The starting design is a 117-residue nanobody set against an archaeal protein that contains a thiamine-binding protein domain.

Target sequence: MIIAELKIVPLGVSGTSLSSYVSKAVKEIKNSGVEYQVHATGTVIEAPSVEKVLKVTRKAHKAVLEAGAPRAITTLTFDERTDKEEKMSDRVKKSPSKIVKIHL

Starting binder: QVQLAESGGGLVQPGGSLRLSCSASGGISSFEIVGWYRQAPGKQRELVASIISKGGPRTNYADSVKGRFTISRDNVEKRVYLEMNNLKPEDTAVYYCNADDSYDDYWGQGTQVTVSS

Predicted structure:
Amino acid sequence: MIIAELKIVPLGVSGTSLSSYVSKAVKEIKNSGVEYQVHATGTVIEAPSVEKVLKVTRKAHKAVLEAGAPRAITTLTFDERTDKEEKMSDRVKKSPSKIVKIHL
Amino acid sequence: QVQLAESGGGLVQPGGSLRLSCSASGGISSFEIVGWYRQAPGKQRELVASIISKGGPRTNYADSVKGRFTISRDNVEKRVYLEMNNLKPEDTAVYYCNADDSYDDYWGQGTQVTVSS
């Protein structure tokens, strides 16, 4: 398994429409079938491969542009470990039953 | 070419149970992620449950089905199942199996589940 952090920043949009772009990106991540956790600064993804992370990231990035954002900056950080099994909950400190909306 | 086949849909009363089954030509076990999706009339297709085989079985569920639905994998029969218990009218939809090898998505034809009294 690989853990990644995904941040998407829509640019050239009004602050009142930012939540619609964020929600489109999160929907693509949700529908990919990977485990994910939404944070204030990005979304942490746990996936079976780097290739799957890239596929999910492409869909989420494109969803922001297709929603009407004229520009998007996407940052992706991989954390892959081959010496032992790692889960998202083992690396990311759990928020106690709180969902935080991320501005991507 | 991979082909997926779903079975086990039907009409049930509220509170009833169904078991959906998914198989693939060439075997389901080669895929990284297998998922069940559903689409109700006038709604977009949504993920219901997924199972990832790498690093031990990992399952994921939509909030609306947690505690009622169970996704599982049978390596002997080479199938992925969705056990649906305590069915509600809101679960009425066409259910699709999806198999994902990171490069391509493969979809079945869908199986209708109708929950009505």
């Amino acid at each position: 398994m690989i853990i990644a952090e995904l941040k998407i920043v829509p640019l050239g949009v009004s602050g009142t429409s930012l939540s619609s772009y964020v929600s489109k990106a999160v929907k693509e991540i949700k529908n990919s079938g990977v485990e994910y956790q939404v944070h204030a600064t990005g979304t942490v993804i746990e996936a079976p491969s780097v290739e799957k992370v890239l596929k999910v990231t492409r869909k989420a990035h494109k969803a922001v542009l297709e929603a009407g954002a004229p520009r998007a900056i996407t940052t992706l950080t991989f954390d892959e470990r081959t010496d032992k099994e790692e889960k998202m909950s083992d690396r990311v400190k759990k928020s106690p039953s709180k969902i935080v909306k991320i501005h991507l | 070419q991979v082909q997926l086949a779903e079975s086990g849909g039907g009409l049930v009363q509220p509170g009833g149970s169904l078991r959906l089954s998914c198989s693939a030509s060439g075997g389901i076990s080669s895929f990284e992620i297998v998922g069940w999706y559903r689409q109700a009339p006038g709604k977009q297709r949504e993920l219901v449950a997924s199972i990832i085989s790498k690093g031990g079985p990992r399952t994921n569920y939509a909030d609306s089905v947690k505690g009622r639905f169970t996704i599982s994998r049978d390596n002997v029969e080479k199938r992925v199942y969705l056990e649906m218990n305590n069915l509600k009218p809101e679960d009425t939809a066409v259910y699709y199996c999806n198999a994902d090898d990171s490069y391509d998505d493969y979809w079945g034809q869908g199986t209708q589940v109708t929950v009505s009294s």

Every structure and binding outcome here is computed from modeled complexes, and none is measured. Residues are numbered sequentially along each chain, without an antibody numbering scheme.

The binder's CDR1 and CDR2 loops gather around target Pro48, which is touched by binder Glu32, Ile33, Ile52 and Lys54. In CDR3, Asp100 and Asp105 form salt bridges with a basic patch made of target Lys52, Lys55 and Lys59. CDR2's Arg58 pairs with target Glu46 and Glu85, and framework Tyr37 hydrogen-bonds to the backbone of target Asn31. This is the first baseline, meaning the best design so far, on which new substitutions are made.

## Design 1: positions 32 and 102

The model says that changing glutamate 32 to histidine and serine 102 to tyrosine weakens the interface. In the baseline, both binder residues hydrogen-bond to target Ser49, one from CDR1 and one from CDR3. Bulky rings may be unable to reproduce those bonds, but the variant has no reliable pose to confirm this. Neither substitution is kept.

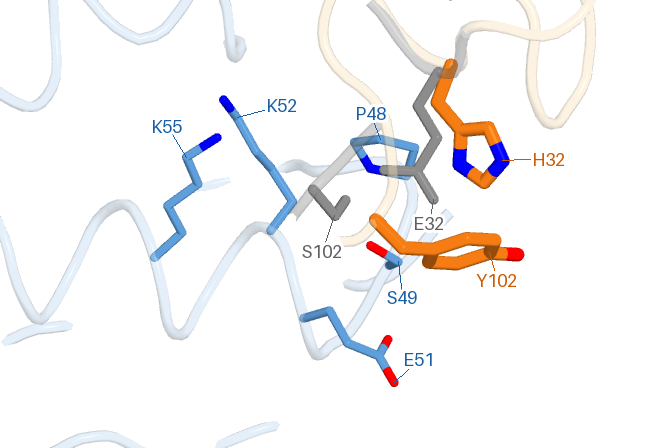
Glutamate 32 to histidine and serine 102 to tyrosine are laid onto the baseline pose, with old side chains gray, new ones orange, and target residues including Pro48, Ser49 and Glu51 blue. Only one of the repeated predictions is pictured each time, with dashes for its possible hydrogen bonds; a bond that most other predictions lack is treated as absent in the text.

## Design 2: positions 100, 104 and 105

Swapped into the baseline, aspartate 100 to isoleucine, aspartate 104 to asparagine and aspartate 105 to asparagine impair predicted binding. Binder Asp100 and Asp105 make the salt bridges to the target's lysine patch, while Asp104 only grazes target Lys55. The variant cannot be placed with confidence. Removing so much complementary charge is a plausible cause, and the baseline stands.

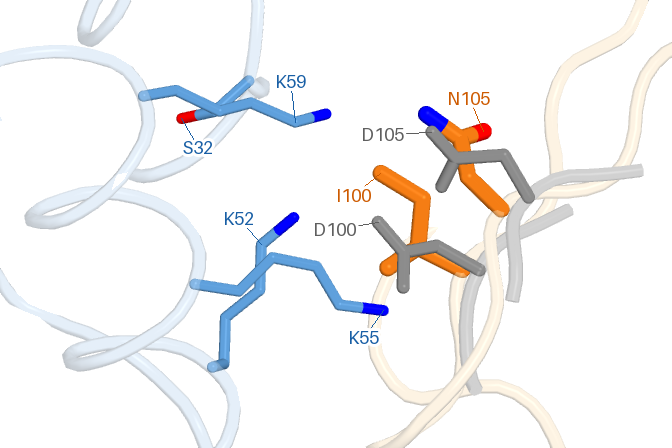
Aspartate 100 to isoleucine and aspartate 105 to asparagine appear with target Lys52, Lys55 and Lys59.

## Design 3: positions 58, 102 and 104

The computed effect of arginine 58 to tyrosine, serine 102 to glutamine and aspartate 104 to tyrosine is detrimental. Binder Arg58 lies near the like charge of target Lys87, but it also bridges to two target glutamates, which tyrosine cannot do. That loss may matter, although three substitutions and an uncertain pose leave the cause open. All three are dropped.

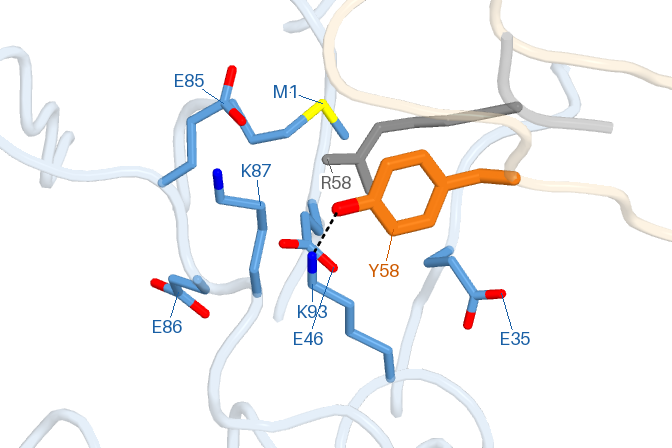
Arginine 58 to tyrosine is shown with target Met1, Glu46, Glu85 and Lys87.

## Design 4: positions 50, 52 and 100

Following serine 50 to phenylalanine, isoleucine 52 to valine and aspartate 100 to phenylalanine, predicted binding is reduced. Binder Ser50 originally hydrogen-bonds to the backbone of target Gly33, Ile52 rests against target Met1 and Pro48, and Asp100 pairs with target lysines. No dependable pose emerges, perhaps because two large nonpolar rings replace small polar groups. The baseline is unchanged.

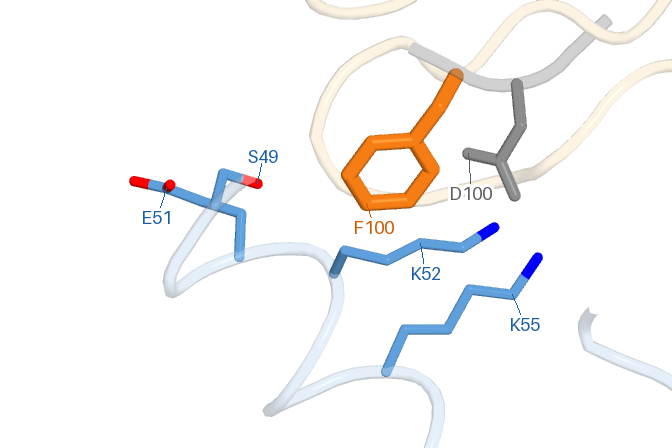
Aspartate 100 to phenylalanine is shown with target Ser49, Glu51, Lys52 and Lys55.

## Design 5: positions 50, 100 and 103

Within the binding loops, serine 50 to asparagine, aspartate 100 to asparagine and tyrosine 103 to histidine favor modeled binding. Binder Asn50 keeps the bond to the target Gly33 backbone. Asn100 trades salt bridges for a hydrogen bond to target Lys52 and contact with Pro48. His103 only brushes target Ser49 and Glu51, where the tyrosine leaned on Glu51.

The pose also shifts. Binder Ile33 exchanges target Lys52 for Val34, and framework Tyr37 and Arg45 gain hydrogen bonds to target Ser32 and Asn31, respectively. Binder Glu32 and Gln44 lose theirs to target Ser49 and Lys27. The benefit may come from this reseating as a whole, and all three substitutions enter the baseline.

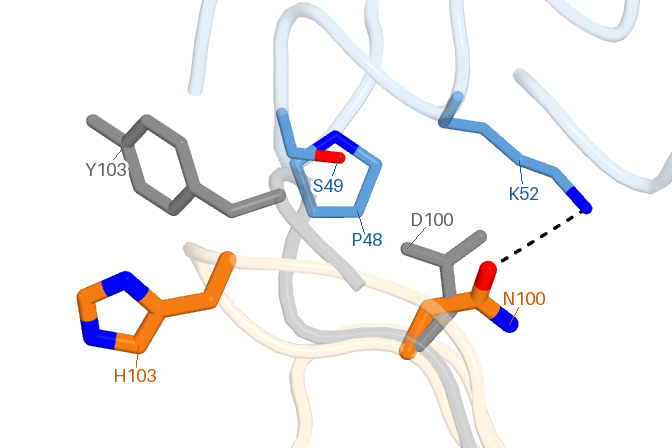
Aspartate 100 to asparagine and tyrosine 103 to histidine appear with target Pro48, Ser49 and Lys52, with the old binder laid onto the new pose.

## Design 6: position 33

Relative to the baseline, isoleucine 33 to valine is expected to bind worse. Valine, one carbon smaller, still touches target Pro48 but no longer reaches Val34, and binder Asn100 loses its bond to target Lys52. New salt bridges from binder Arg58 and Asp63 to target Glu46 and Lys30 apparently do not compensate. Reach seems to matter here, and isoleucine stays.

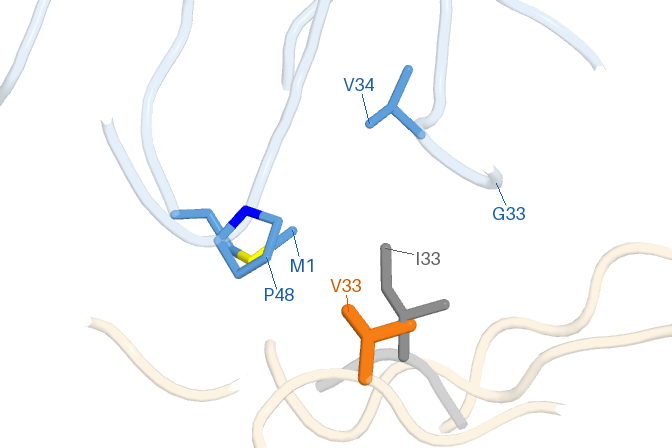
Isoleucine 33 to valine is shown with target Val34 and Pro48.

## Design 7: position 32

The model says that glutamate 32 to serine strengthens the interface. The glutamate lies against target Met1 and Pro48, whereas serine hardly meets them. Meanwhile, binder Arg58 moves its salt bridge from target Glu35 to Glu46, and binder Asn60 gains a hydrogen bond to Glu35. One inference is that removing an unpaired charge from beside nonpolar side chains helps. Serine is carried forward.

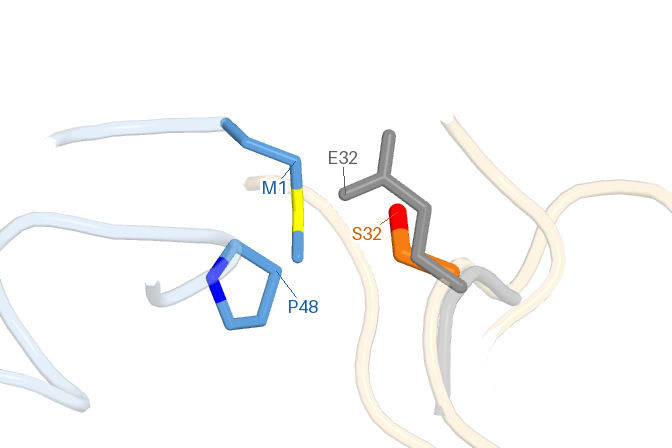
Glutamate 32 to serine is shown with target Met1 and Pro48.

## Design 8: positions 52, 54 and 58

Introduced together, isoleucine 52 to leucine, lysine 54 to tyrosine and arginine 58 to phenylalanine severely impair predicted binding. In the baseline, binder Ile52 and Arg58 contact target Glu35, while Lys54 and Arg58 bridge to target Glu85 and Glu46. The variant has no trustworthy pose. Losing two positive charges opposite an acidic surface probably hurts, though the leucine may contribute too. The design is set aside.

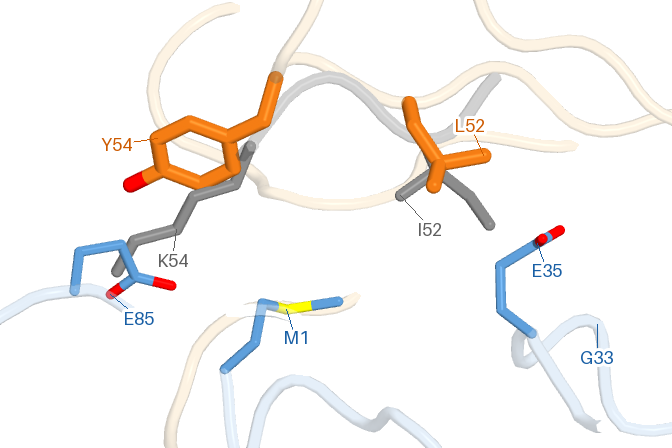
Lysine 54 to tyrosine and isoleucine 52 to leucine are laid onto the baseline pose beside target Met1, Glu35 and Glu85.

## Design 9: positions 33 and 52

The modeled effect of isoleucine 33 to phenylalanine and isoleucine 52 to leucine is strongly detrimental. Binder Ile33 sits against target Val34 and Pro48, and Ile52 against target Glu35. Their replacements cannot be confidently located, but both remain hydrophobic, which suggests a problem of shape. Leu52 also occurs in design 8, so the ring cannot be blamed alone. Neither is kept.

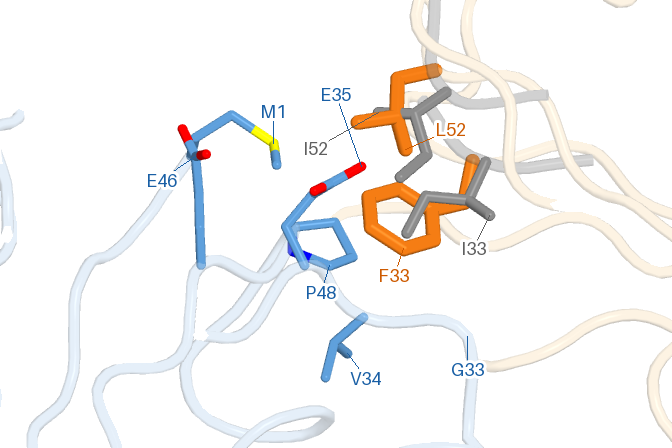
Isoleucine 33 to phenylalanine and isoleucine 52 to leucine appear with target Val34, Glu35 and Pro48.

## Design 10: position 103

Following histidine 103 to tyrosine, predicted binding is essentially unaltered. Either ring only skims target Ser49 and Glu51. Since this restores the starting residue, it suggests that the gain in design 5 owes more to the asparagines. The baseline retains histidine.

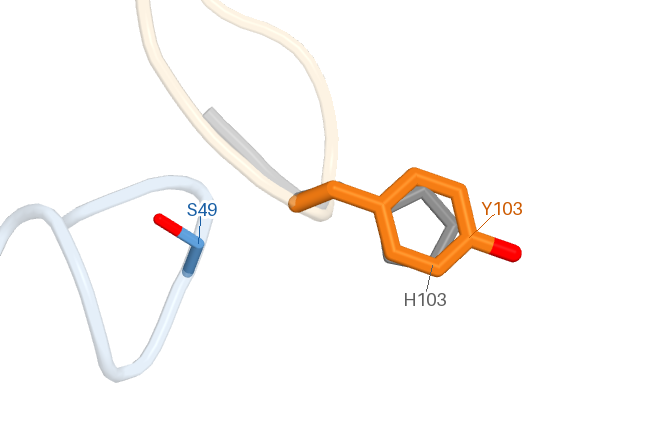
Histidine 103 to tyrosine is shown with target Ser49.

## Design 11: position 105

Within CDR3, aspartate 105 to serine strongly disfavors computed binding. The aspartate bridges to both target Lys52 and Lys55, and with serine the model finds no convincing pose. This single substitution isolates the position: a short, neutral hydroxyl side chain apparently cannot stand in for a carboxylate that engages two lysines. Aspartate stays.

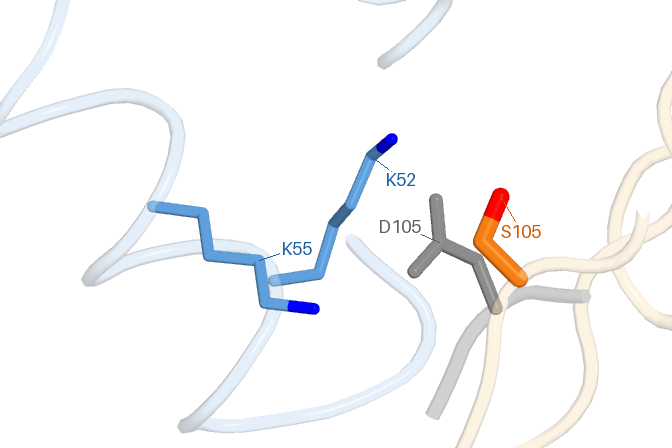
Aspartate 105 to serine is shown with target Lys52 and Lys55.

## Design 12: positions 32 and 55

Relative to the baseline, serine 32 to phenylalanine with glycine 55 to glutamate is expected to bind about the same. Binder Phe32 settles against target Met1 and Pro48, and Glu55 replaces a backbone hydrogen bond to target Lys87 with a salt bridge. However, binder Arg58 switches from target Glu46 back to Glu35, and binder Asn60 loses its bond to Glu35. Gains and losses may cancel, and neither substitution is adopted.

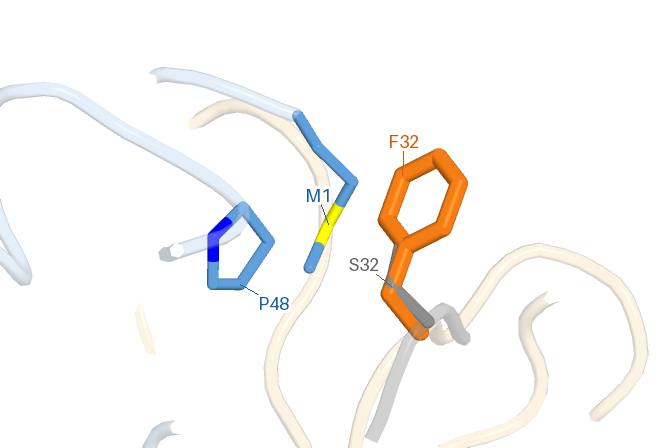
Serine 32 to phenylalanine is shown with target Met1 and Pro48.

## Design 13: positions 33 and 105

The model says that isoleucine 33 to methionine with aspartate 105 to glutamate strengthens the interface. Binder Met33 preserves contact with target Val34 and Pro48. Glu105 keeps both salt bridges and also lies against target Lys52, although binder Asn100 and Asp104 lose their links to target Lys52 and Lys55. Each substitution adds reach while conserving chemistry, which may improve the fit. Their contributions cannot be separated, and both join the baseline.

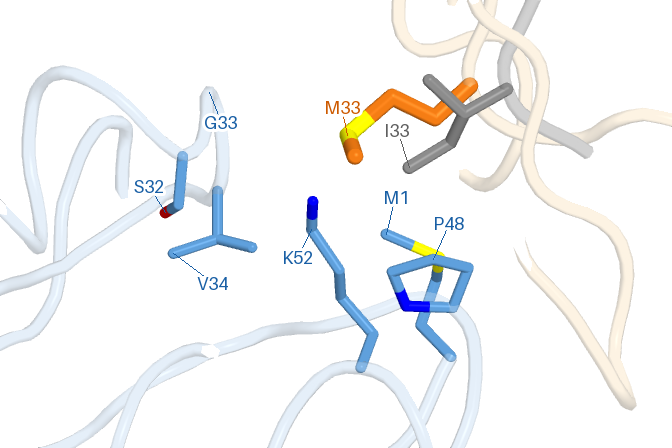
Isoleucine 33 to methionine is shown with target Gly33, Val34 and Pro48.

## Design 14: positions 32 and 50

Swapped into the baseline, serine 32 to asparagine and asparagine 50 to serine impair predicted binding. Binder Asn32 makes fuller contact with target Met1 and Pro48, Ser50 retains the bond to target Gly33, and packing increases nearby. The contacts explain the result poorly, though the backbone of framework Arg45 does lose its hydrogen bond to target Asn31. The baseline stands.

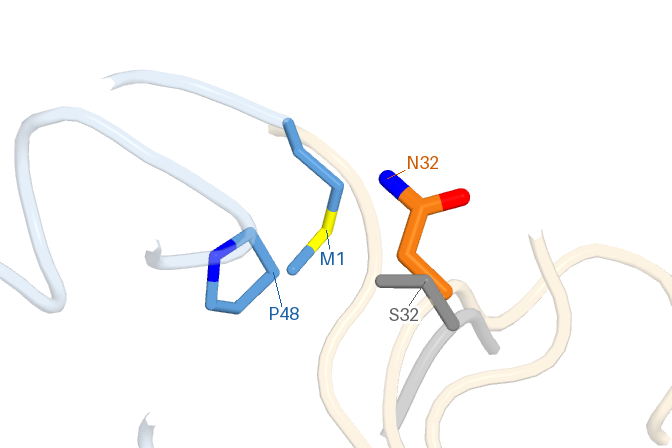
Serine 32 to asparagine is shown with target Met1 and Pro48.

## Design 15: positions 55 and 57

The computed effect of glycine 55 to asparagine and proline 57 to valine is roughly neutral. Neither original residue touches the target consistently in this baseline. Binder Asn55 now meets target Lys87, while Val57 still lacks a regular partner. Both positions appear peripheral, and the substitutions are not retained.

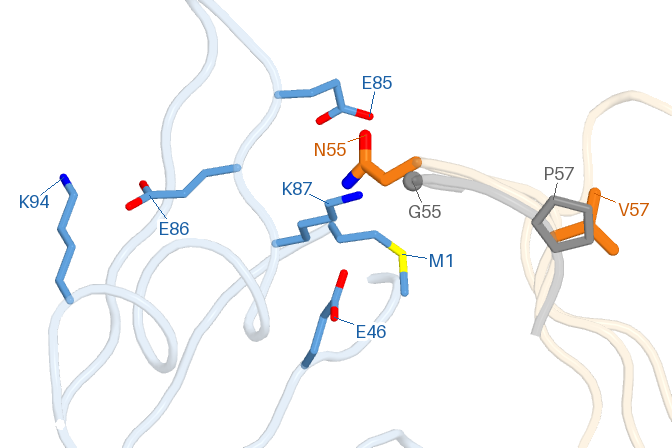
Glycine 55 to asparagine and proline 57 to valine appear with target Glu85, Glu86 and Lys87.

## Design 16: position 100

Following asparagine 100 to aspartate, modeled binding is reduced. Binder Asn100 rests on target Pro48, whereas aspartate forms a salt bridge with target Lys52. CDR1 gains some packing, but binder Glu105 loses its bridge to target Lys55. A second carboxylate at Lys52 may disturb the more useful pairing made by Glu105. Asparagine stays.

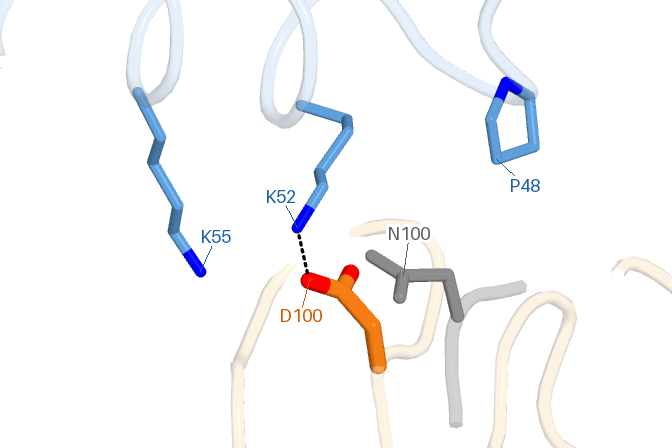
Asparagine 100 to aspartate is shown with target Pro48, Lys52 and Lys55.

## What this target wants

The best overall is design 13, predicted to bind far better than the start, with moderate confidence in its modeled interface. It differs from the starting binder in carrying Ser32, Met33, Asn50, Asn100, His103 and Glu105.

Final binder: QVQLAESGGGLVQPGGSLRLSCSASGGISSFSMVGWYRQAPGKQRELVANIISKGGPRTNYADSVKGRFTISRDNVEKRVYLEMNNLKPEDTAVYYCNANDSHDEYWGQGTQVTVSS

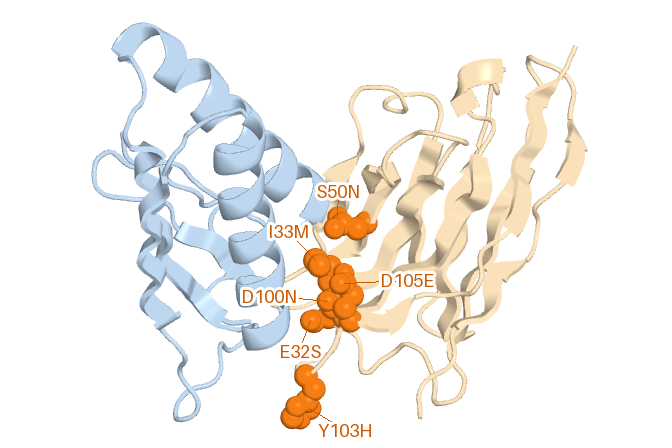
The whole final complex shows the target in pale blue and the binder in pale orange, with side chains that differ from the start as orange spheres.

The predictions most clearly favor an acidic side chain at binder position 105, facing target Lys52 and Lys55, with neutral asparagine at 100 beside target Pro48. At binder position 33, they favor a hydrophobic chain long enough to span target Val34 and Pro48, such as methionine or isoleucine.

Evidence for CDR2 comes from combined substitutions and is less certain. It supports Asn50 bonding to the target Gly33 backbone, Ile52 against target Glu35, and basic residues at 54 and 58, with Arg58 facing target Glu35 and Glu46. The framework also takes part, though it is never varied: Tyr37, Arg45 and Leu47 hydrogen-bond to target Asn31, and Asp63 pairs with target Lys30.

Binder positions 55, 57 and 103 appear tolerant, and 32 does better with serine than glutamate. The predictions argue against neutralizing 105, shortening 33, restoring the charge at 100, or replacing several polar contact residues with aromatic rings at once.